# Mutations in a minibinder against ribosomal protein bS6

The target is small ribosomal subunit protein bS6.

Target sequence: MNQYETVIVLTPLLSEEIAKEAIAKYSKILADSGAEIVQEDNWGLRKLAYPIEKKASGFFHLTEYKSSGEVISKLELELKRDERVLRFLTIRLDRHAVAYNEKKRSGAFNKKPKQEAAV

Starting binder, the first reference: SVYDVLIRRASEYYGLNFSFGINPEETEEETLAALAVVARAYIEKYYGPPELPVTADVMRELMRQAKEEYANQ

Co-folded model of the target and the binder:
């Protein structure tokens, strides 16, 4: 089992509600396939440095998870079939990157909007 | 495929280990631009502004090298 992060870029032609629904589909696929979701990081609508499928922007969502390679294959097959998905990329995190992210999350939790709202 | 070689070369160039979904309906140029977009998102997340350029031009050069390597296999 390894730790991964997948970025999903959705077409900007979706409403935010439909984009959220699409993302929830992929979180469910990961969970149902036995992946352990570590973190989700929704960047929302972002301008692209270069057009993808003639679109100048897209909805970005990043999911960090632990899984087997078979889970990755299944996830990426579903992403390829989804017309709402402009692009996706998966990066395998090594043990040092995992430790770095865990330390960053400890600090980042103190700065989350919910935690900052309590200040 | 030649894209497998491209992804390995790009991974080595940026010090990352990633896989990338190819859309067969896109041209090579569109694919390289998309790779630049998503690779930049990861680099910016983990390292801030990239030290190495993350552009379609860089991806085009990595693809040229990948094609040369692939043809010699």
């Amino acid at each position: 089992m390894n730790q991964y992060e997948t970025v999903i870029v959705l077409t900007p032609l979706l409403s935010e509600e439909i984009a959220k629904e699409a993302i929830a589909k992929y979180s469910k696929i990961l969970a149902d396939s036995g992946a352990e979701i570590v973190q989700e990081d929704n960047w929302g609508l972002r301008k692209l440095a270069y057009p993808i499928e003639k679109k100048a922007s897209g909805f970005f969502h990043l999911t960090e998870y632990k899984s087997s390679g078979e889970v990755i294959s299944k996830l990426e097959l579903e992403l390829k079939r989804d017309e709402r998905v402009l692009r996706f990329l998966t990066i395998r995190l090594d043990r040092h990157a995992v430790a770095y992210n865990e330390k960053k999350r400890s600090g980042a939790f103190n700065k989350k909007p919910k935690q900052e709202a309590a200040v | 495929s030649v894209y497998d070689v491209l992804i390995r070369r790009a991974s080595e160039y940026y010090g990352l280990n990633f896989s990338f979904g190819i859309n067969p309906e896109e041209t090579e140029e569109e694919t390289l631009a998309a790779l630049a977009v998503v690779a930049r998102a990861y680099i910016e997340k983990y390292y801030g502004p990239p030290e190495l350029p993350v552009t379609a031009d860089v991806m085009r050069e990595l693809m040229r090298q990948a094609k040369e390597e692939y043809a010699n296999q």

All structures and binding effects described here are computed, not measured.

## E26N + L35I + Y46H

The E26N + L35I + Y46H mutant is predicted to engage the target less strongly than the reference does. In the reference, binder E26 forms a salt bridge with target R87, and binder Y46, in helix 2, hydrogen-bonds to target E5 while resting against L93 and N101. Binder L35 has no steady partner. The mutant cannot be placed reliably, so the loss cannot be traced to one mutation.

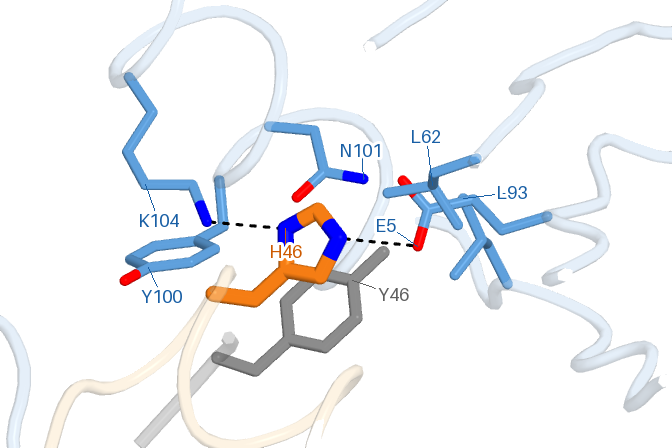
Y46H near target E5, L93 and N101, with the old side chain gray, the new one orange and target residues blue. Throughout, dashed lines are the polar contacts of just the one model drawn; the discussion ignores those that don't recur across predictions.

## L16K

Set against the reference, the L16K mutant is a weaker predicted binder. Binder L16 lies in a loop without lasting target contact, and the mutant's position on the target is uncertain. The contacts do not explain the loss.

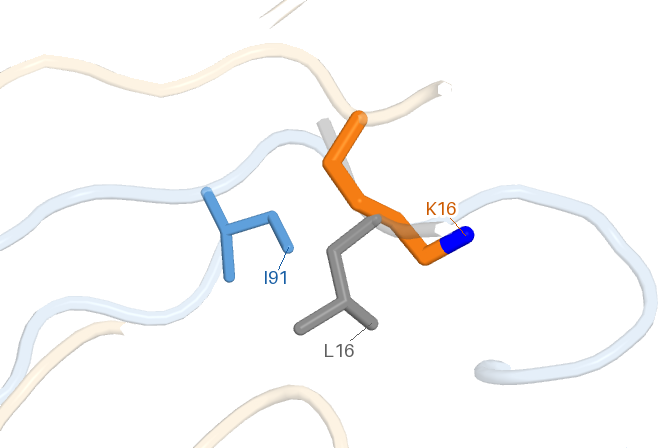
L16K beside target I91.

## A33K

The A33K mutant is expected to bind far more tightly than the reference, and it becomes the new reference. In binder helix 2, alanine only grazes target Y50 and P51, whereas lysine lies against Y50, plausibly using its long hydrocarbon stem to cover the ring.

The binder also shifts. Its V37 reaches target L48, and its Y42 gains a hydrogen bond to target E5 and contact with L62. Meanwhile, binder A41 leaves target W43, and binder K45 loses its salt bridge to target E5. The gain may therefore reflect the new seating as well as the lysine itself.

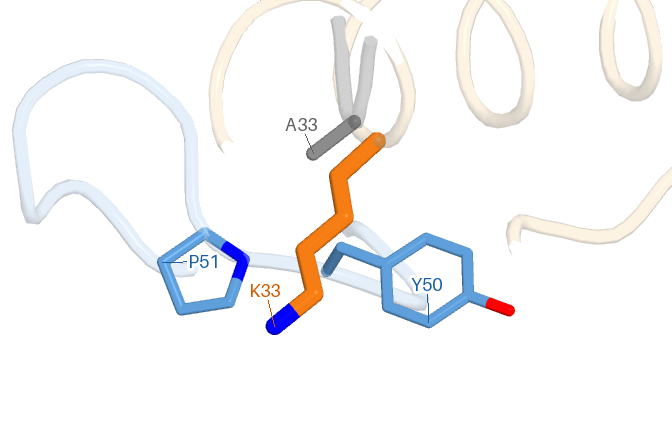
A33K beside target Y50 and P51.

## K45H

Following K45H, the target is predicted to be bound far worse than by the reference. Binder K45, in helix 2, leans on target W43, and the mutant has no dependable modelled position. A short, rigid imidazole may fit poorly here, but the contacts do not establish a cause.

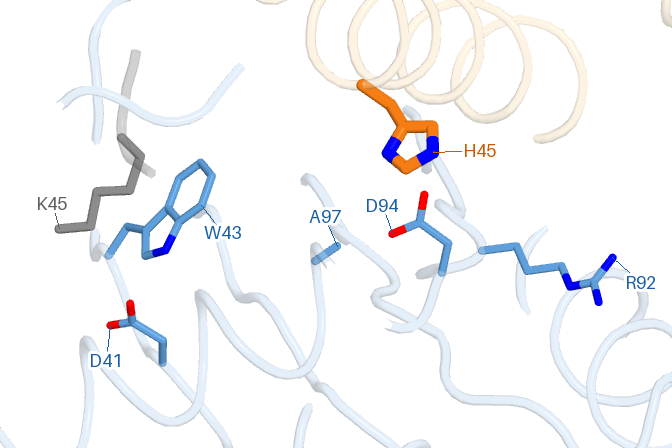
K45H laid onto the reference pose, near target D41 and W43.

## A39L

The binder with A39L outbinds the reference in the prediction, and the mutation is carried forward. Both alanine and leucine at this helix 2 position merely brush target L89, so the contacts do not account for the gain. The larger nonpolar side chain may instead help steady the binder's own fold.

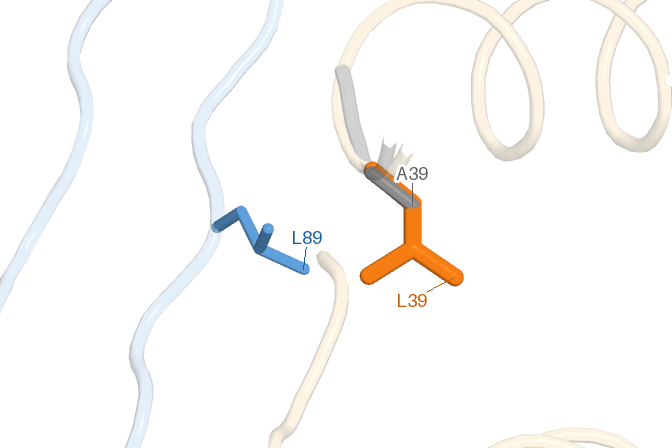
A39L beside target L89.

## F18S

The F18S mutant is computed to engage the target far less strongly than the reference does. Binder F18, in strand 1, covers target L89 and I91, while serine reaches only I91. A small polar side chain probably leaves too much of this hydrophobic surface uncovered.

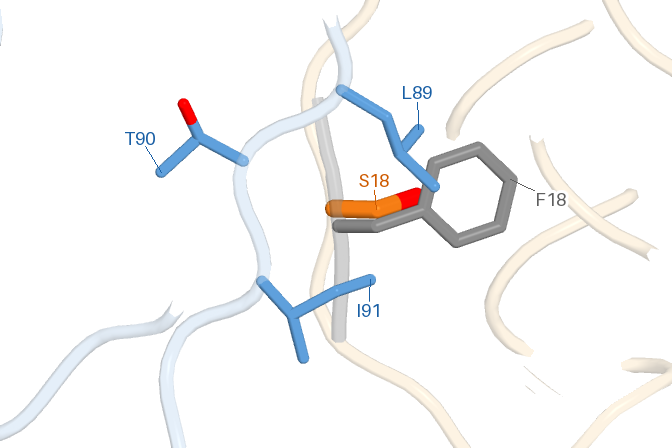
F18S beside target L89, T90 and I91.

## Y47R

Set against the reference, the Y47R mutant is a roughly equivalent predicted binder and is not kept. In binder helix 2, tyrosine lies against target Y100 and E116. Arginine instead forms a salt bridge with target E5 and a hydrogen bond with N101. The new polar contacts seem only to offset the lost packing.

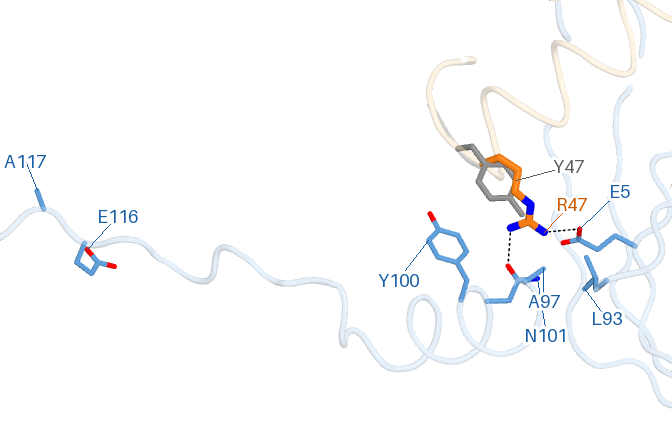
Y47R among target E5, Y100, N101 and E116.

## G21F + K33L + K45V

The G21F + K33L + K45V mutant is expected to bind about as well as the reference, which stays in place. In a binder loop, F21 reaches target K80 and F88, where glycine offers little contact. Binder L33 still meets target Y50, and binder V45 still meets target W43, suggesting that neither contact needs a charge. Hydrogen bonds from binder S19 to target E76 and from binder Y46 to target W43 disappear, while Y46 gains one to target E5. Gains and losses may cancel.

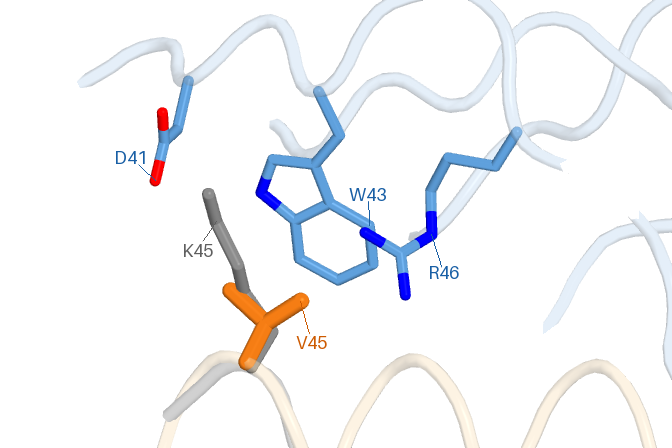
K45V near target D41, W43 and R46.

## Y42K + E51Y + A56H

Following Y42K + E51Y + A56H, predicted binding is far worse than that of the reference. Binder Y42 hydrogen-bonds to target E5 and nestles among V7, L62 and I91. Binder E51, in a loop, hydrogen-bonds to target Q115, and binder A56, in helix 3, sits against target Y50. No reliable complex emerges for the mutant. A charge in the largely nonpolar site of Y42 is a plausible cause, though the other mutations may contribute.

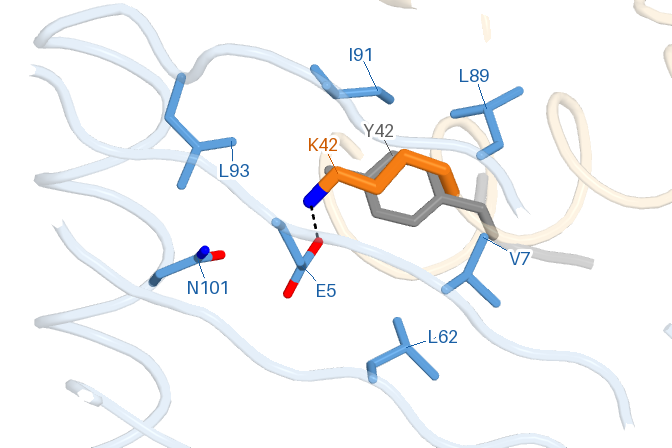
Y42K among target E5, V7, L62 and I91.

## E26N + V38W + Y46F

The binder with E26N + V38W + Y46F is predicted to underperform the reference by a wide margin. Binder V38, in helix 2, fits among target V7, V9, R87 and L89, where tryptophan may be too bulky. E26N removes the charge that pairs with target R87, and Y46F removes the hydroxyl that bonds to target D41 and W43. The mutant's placement is unresolved, and these possible costs cannot be separated.

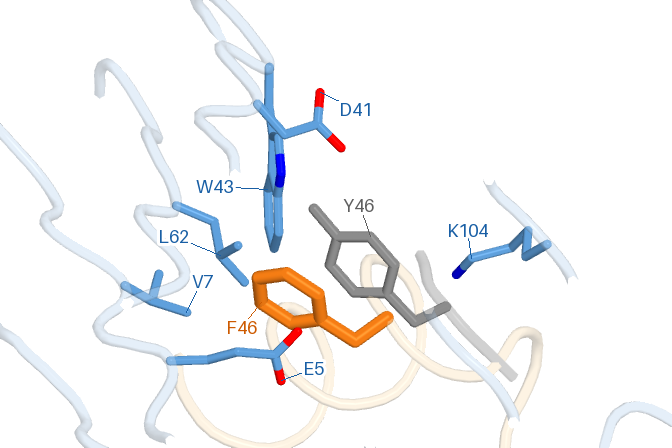
Y46F laid onto the reference pose, near target D41, W43 and L62.

## N17D + A41L + Y42V

The N17D + A41L + Y42V mutant is modelled as engaging the target far less strongly than the reference does. Binder D17 preserves the backbone pairing of strand 1 with target R92, and binder L41 adds target L62 to its contacts with W43 and F60. Binder V42, however, keeps only target I91, giving up E5, V7 and L62, and binder V38 loses target V9 and R87. Removing the tyrosine may loosen helix 2 on the target, although that mutation is not tested alone.

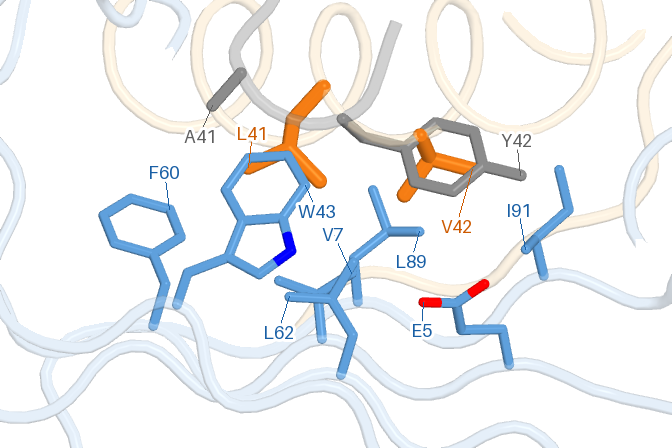
Y42V and A41L near target E5, V7, W43, F60, L62 and I91.

## F18I + N23D + Y46K

Set against the reference, the F18I + N23D + Y46K mutant is a stronger predicted binder, and all three mutations are carried forward. Binder K46 trades the tyrosine's hydrogen bonds to target D41 and W43 for a salt bridge with E5, a hydrogen bond to N101 and an added backbone bond to K104. Binder I18 keeps target I91 but leaves L89, against which binder L39 now settles. Binder D23, in a loop, only skims target R87. The new charge pair and the continued hydrophobic cover could both help, so the credit belongs to the set.

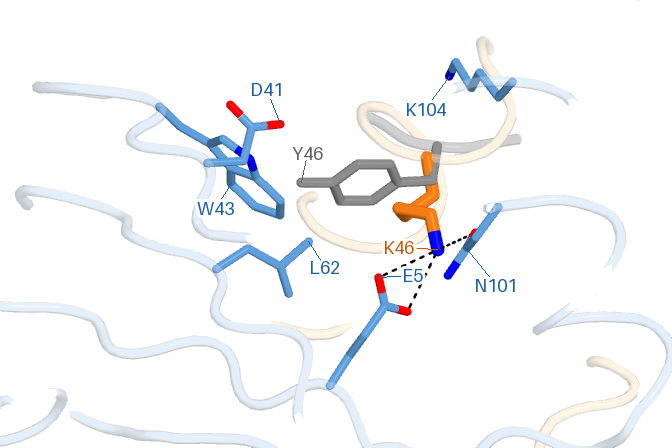
Y46K among target E5, D41, W43, N101 and K104.

## E26W + Y42W + A56L

The E26W + Y42W + A56L mutant is expected to bind far less tightly than the reference. Binder W26 touches target R87 but cannot form the salt bridge, and binder F20 and G21 also lose their hold on that arginine. Binder W42 retains a hydrogen bond to target E5 but leaves L62, while binder L56 preserves the contacts with target Y50. Disruption around target R87, a poorer fit at binder position 42, or both may be responsible.

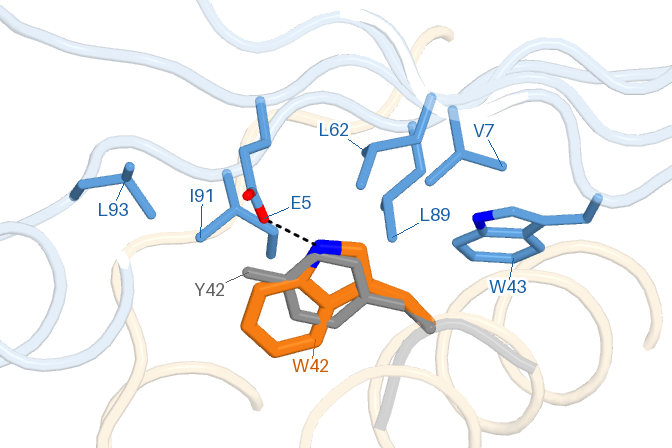
Y42W among target E5, V7, L62 and I91.

## K45F

Following K45F, the target is predicted to be bound about as well as by the reference, which is retained. Phenylalanine keeps the lysine's contact with target W43 and extends to D41 and L62. Touching more of the target at this position brings no evident advantage.

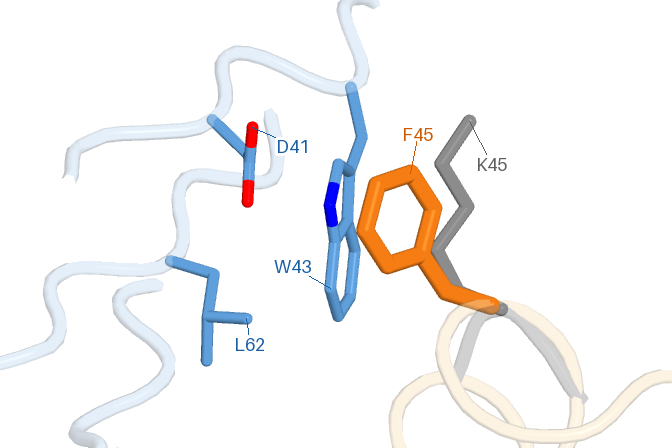
K45F near target D41, W43 and L62.

## F20S + K46I + A56G

The binder with F20S + K46I + A56G underperforms the reference in the prediction. In a binder loop, S20 exchanges packing against target R87 and L89 for hydrogen bonds to E76 and T90. Binder I46 keeps its backbone bonds but loses the links to target E5 and N101. Binder G56 likewise keeps its backbone bond to target Y50 but has no methyl group to pack there. Each mutation gives up a side-chain contact, and the new bonds apparently fail to compensate.

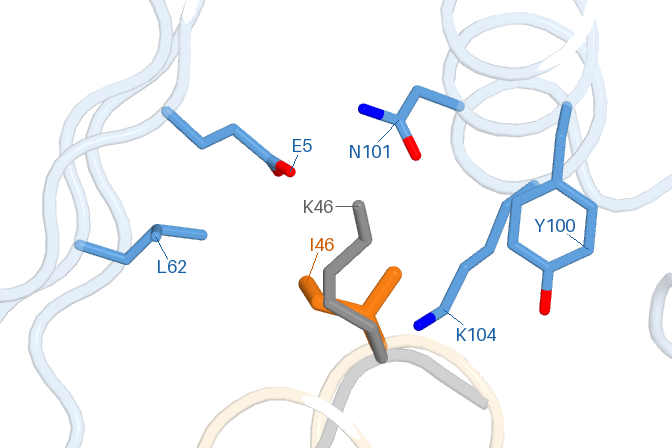
K46I near target E5, Y100, N101 and K104.

## K45E

The K45E mutant is computed to engage the target about as strongly as the reference does, and it is not kept. Glutamate stays against target W43 and adds a salt bridge with target R46. The cost of stripping water from the charges may offset their attraction.

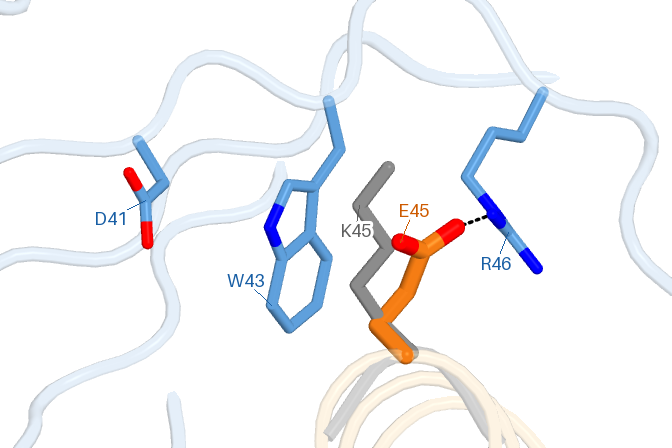
K45E near target D41, W43 and R46.

## I18E + K33L + Y42R

Set against the reference, the I18E + K33L + Y42R mutant is a far weaker predicted binder. Charges replace binder I18, which covers target I91, and binder Y42, which sits among target V7, L62 and I91. The mutant's arrangement on the target is uncertain. These charges are likelier causes than K33L, which preserves contact with target Y50 in an earlier, neutral combination.

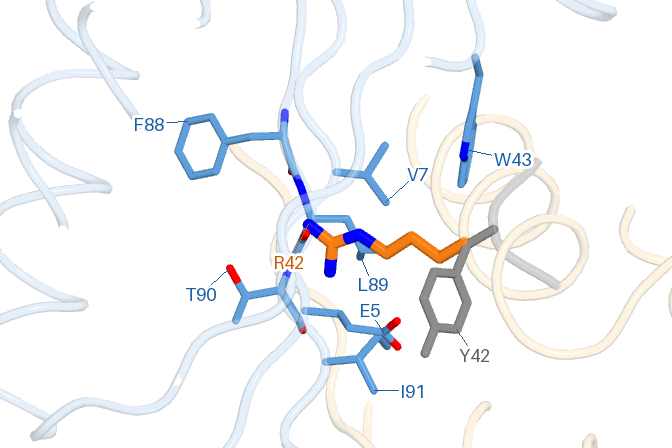
Y42R laid onto the reference pose, near target E5, V7, L89 and I91.

## A41D

The A41D mutant is expected to bind about as well as the reference and is not carried forward. Aspartate in binder helix 2 retains the alanine's contact with target F60 and forms a salt bridge with target R46. Binder K45 now lies near that same arginine, and their repulsion may cancel the benefit.

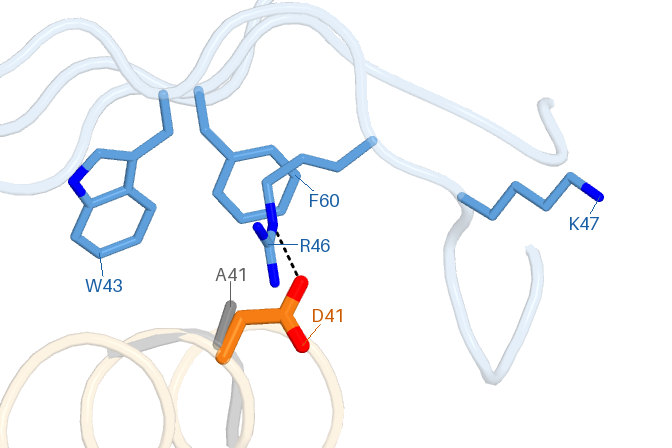
A41D near target W43, R46 and F60.

## The design with F18I + N23D + A33K + A39L + Y46K

The best design of the series carries these five mutations. It is predicted to bind far better than the starting binder, and its interface is modelled with confidence.

Final sequence: SVYDVLIRRASEYYGLNISFGIDPEETEEETLKALAVVLRAYIEKKYGPPELPVTADVMRELMRQAKEEYANQ

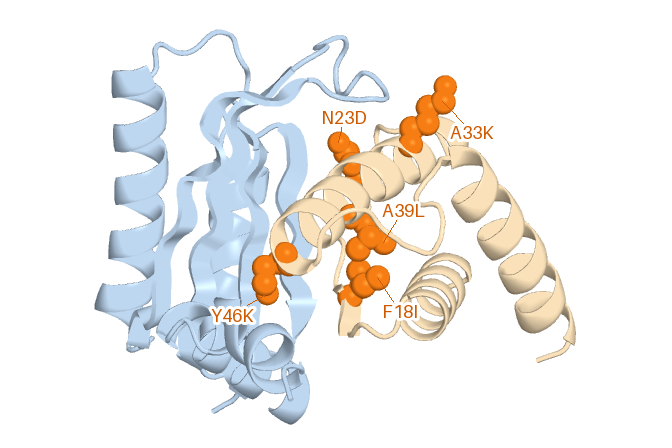
The whole final complex, with the target pale blue, the binder pale orange and side chains that differ from the start as orange spheres.

## What bS6 wants from a binder

The predictions favor a binder that pairs its strand backbone with target T90 and R92, through positions 17 and 19, and covers the nonpolar face of the target's strands. That cover comes from hydrophobic side chains at binder positions 18 and 20, valine at 38 and tyrosine at 42, which also hydrogen-bonds to target E5. Leucine is preferred to alanine at binder position 39. Along the target loop bearing Y50, a long side chain is favored at binder position 33, alongside the small nonpolar A36, V37 and A56.

The favored design also pairs binder E26 with target R87 and binder K46 with target E5, although neither position is tested alone. Added salt bridges to target R46 bring no clear predicted gain. Binder position 45 accepts lysine, phenylalanine or glutamate, but histidine is strongly disfavored.

The predictions argue against a small polar residue at binder position 18. With less certainty, because the mutations come in combinations, they also argue against a charge at 18, tryptophan at 38, removal of the acid at 26 and every tested replacement of binder Y42.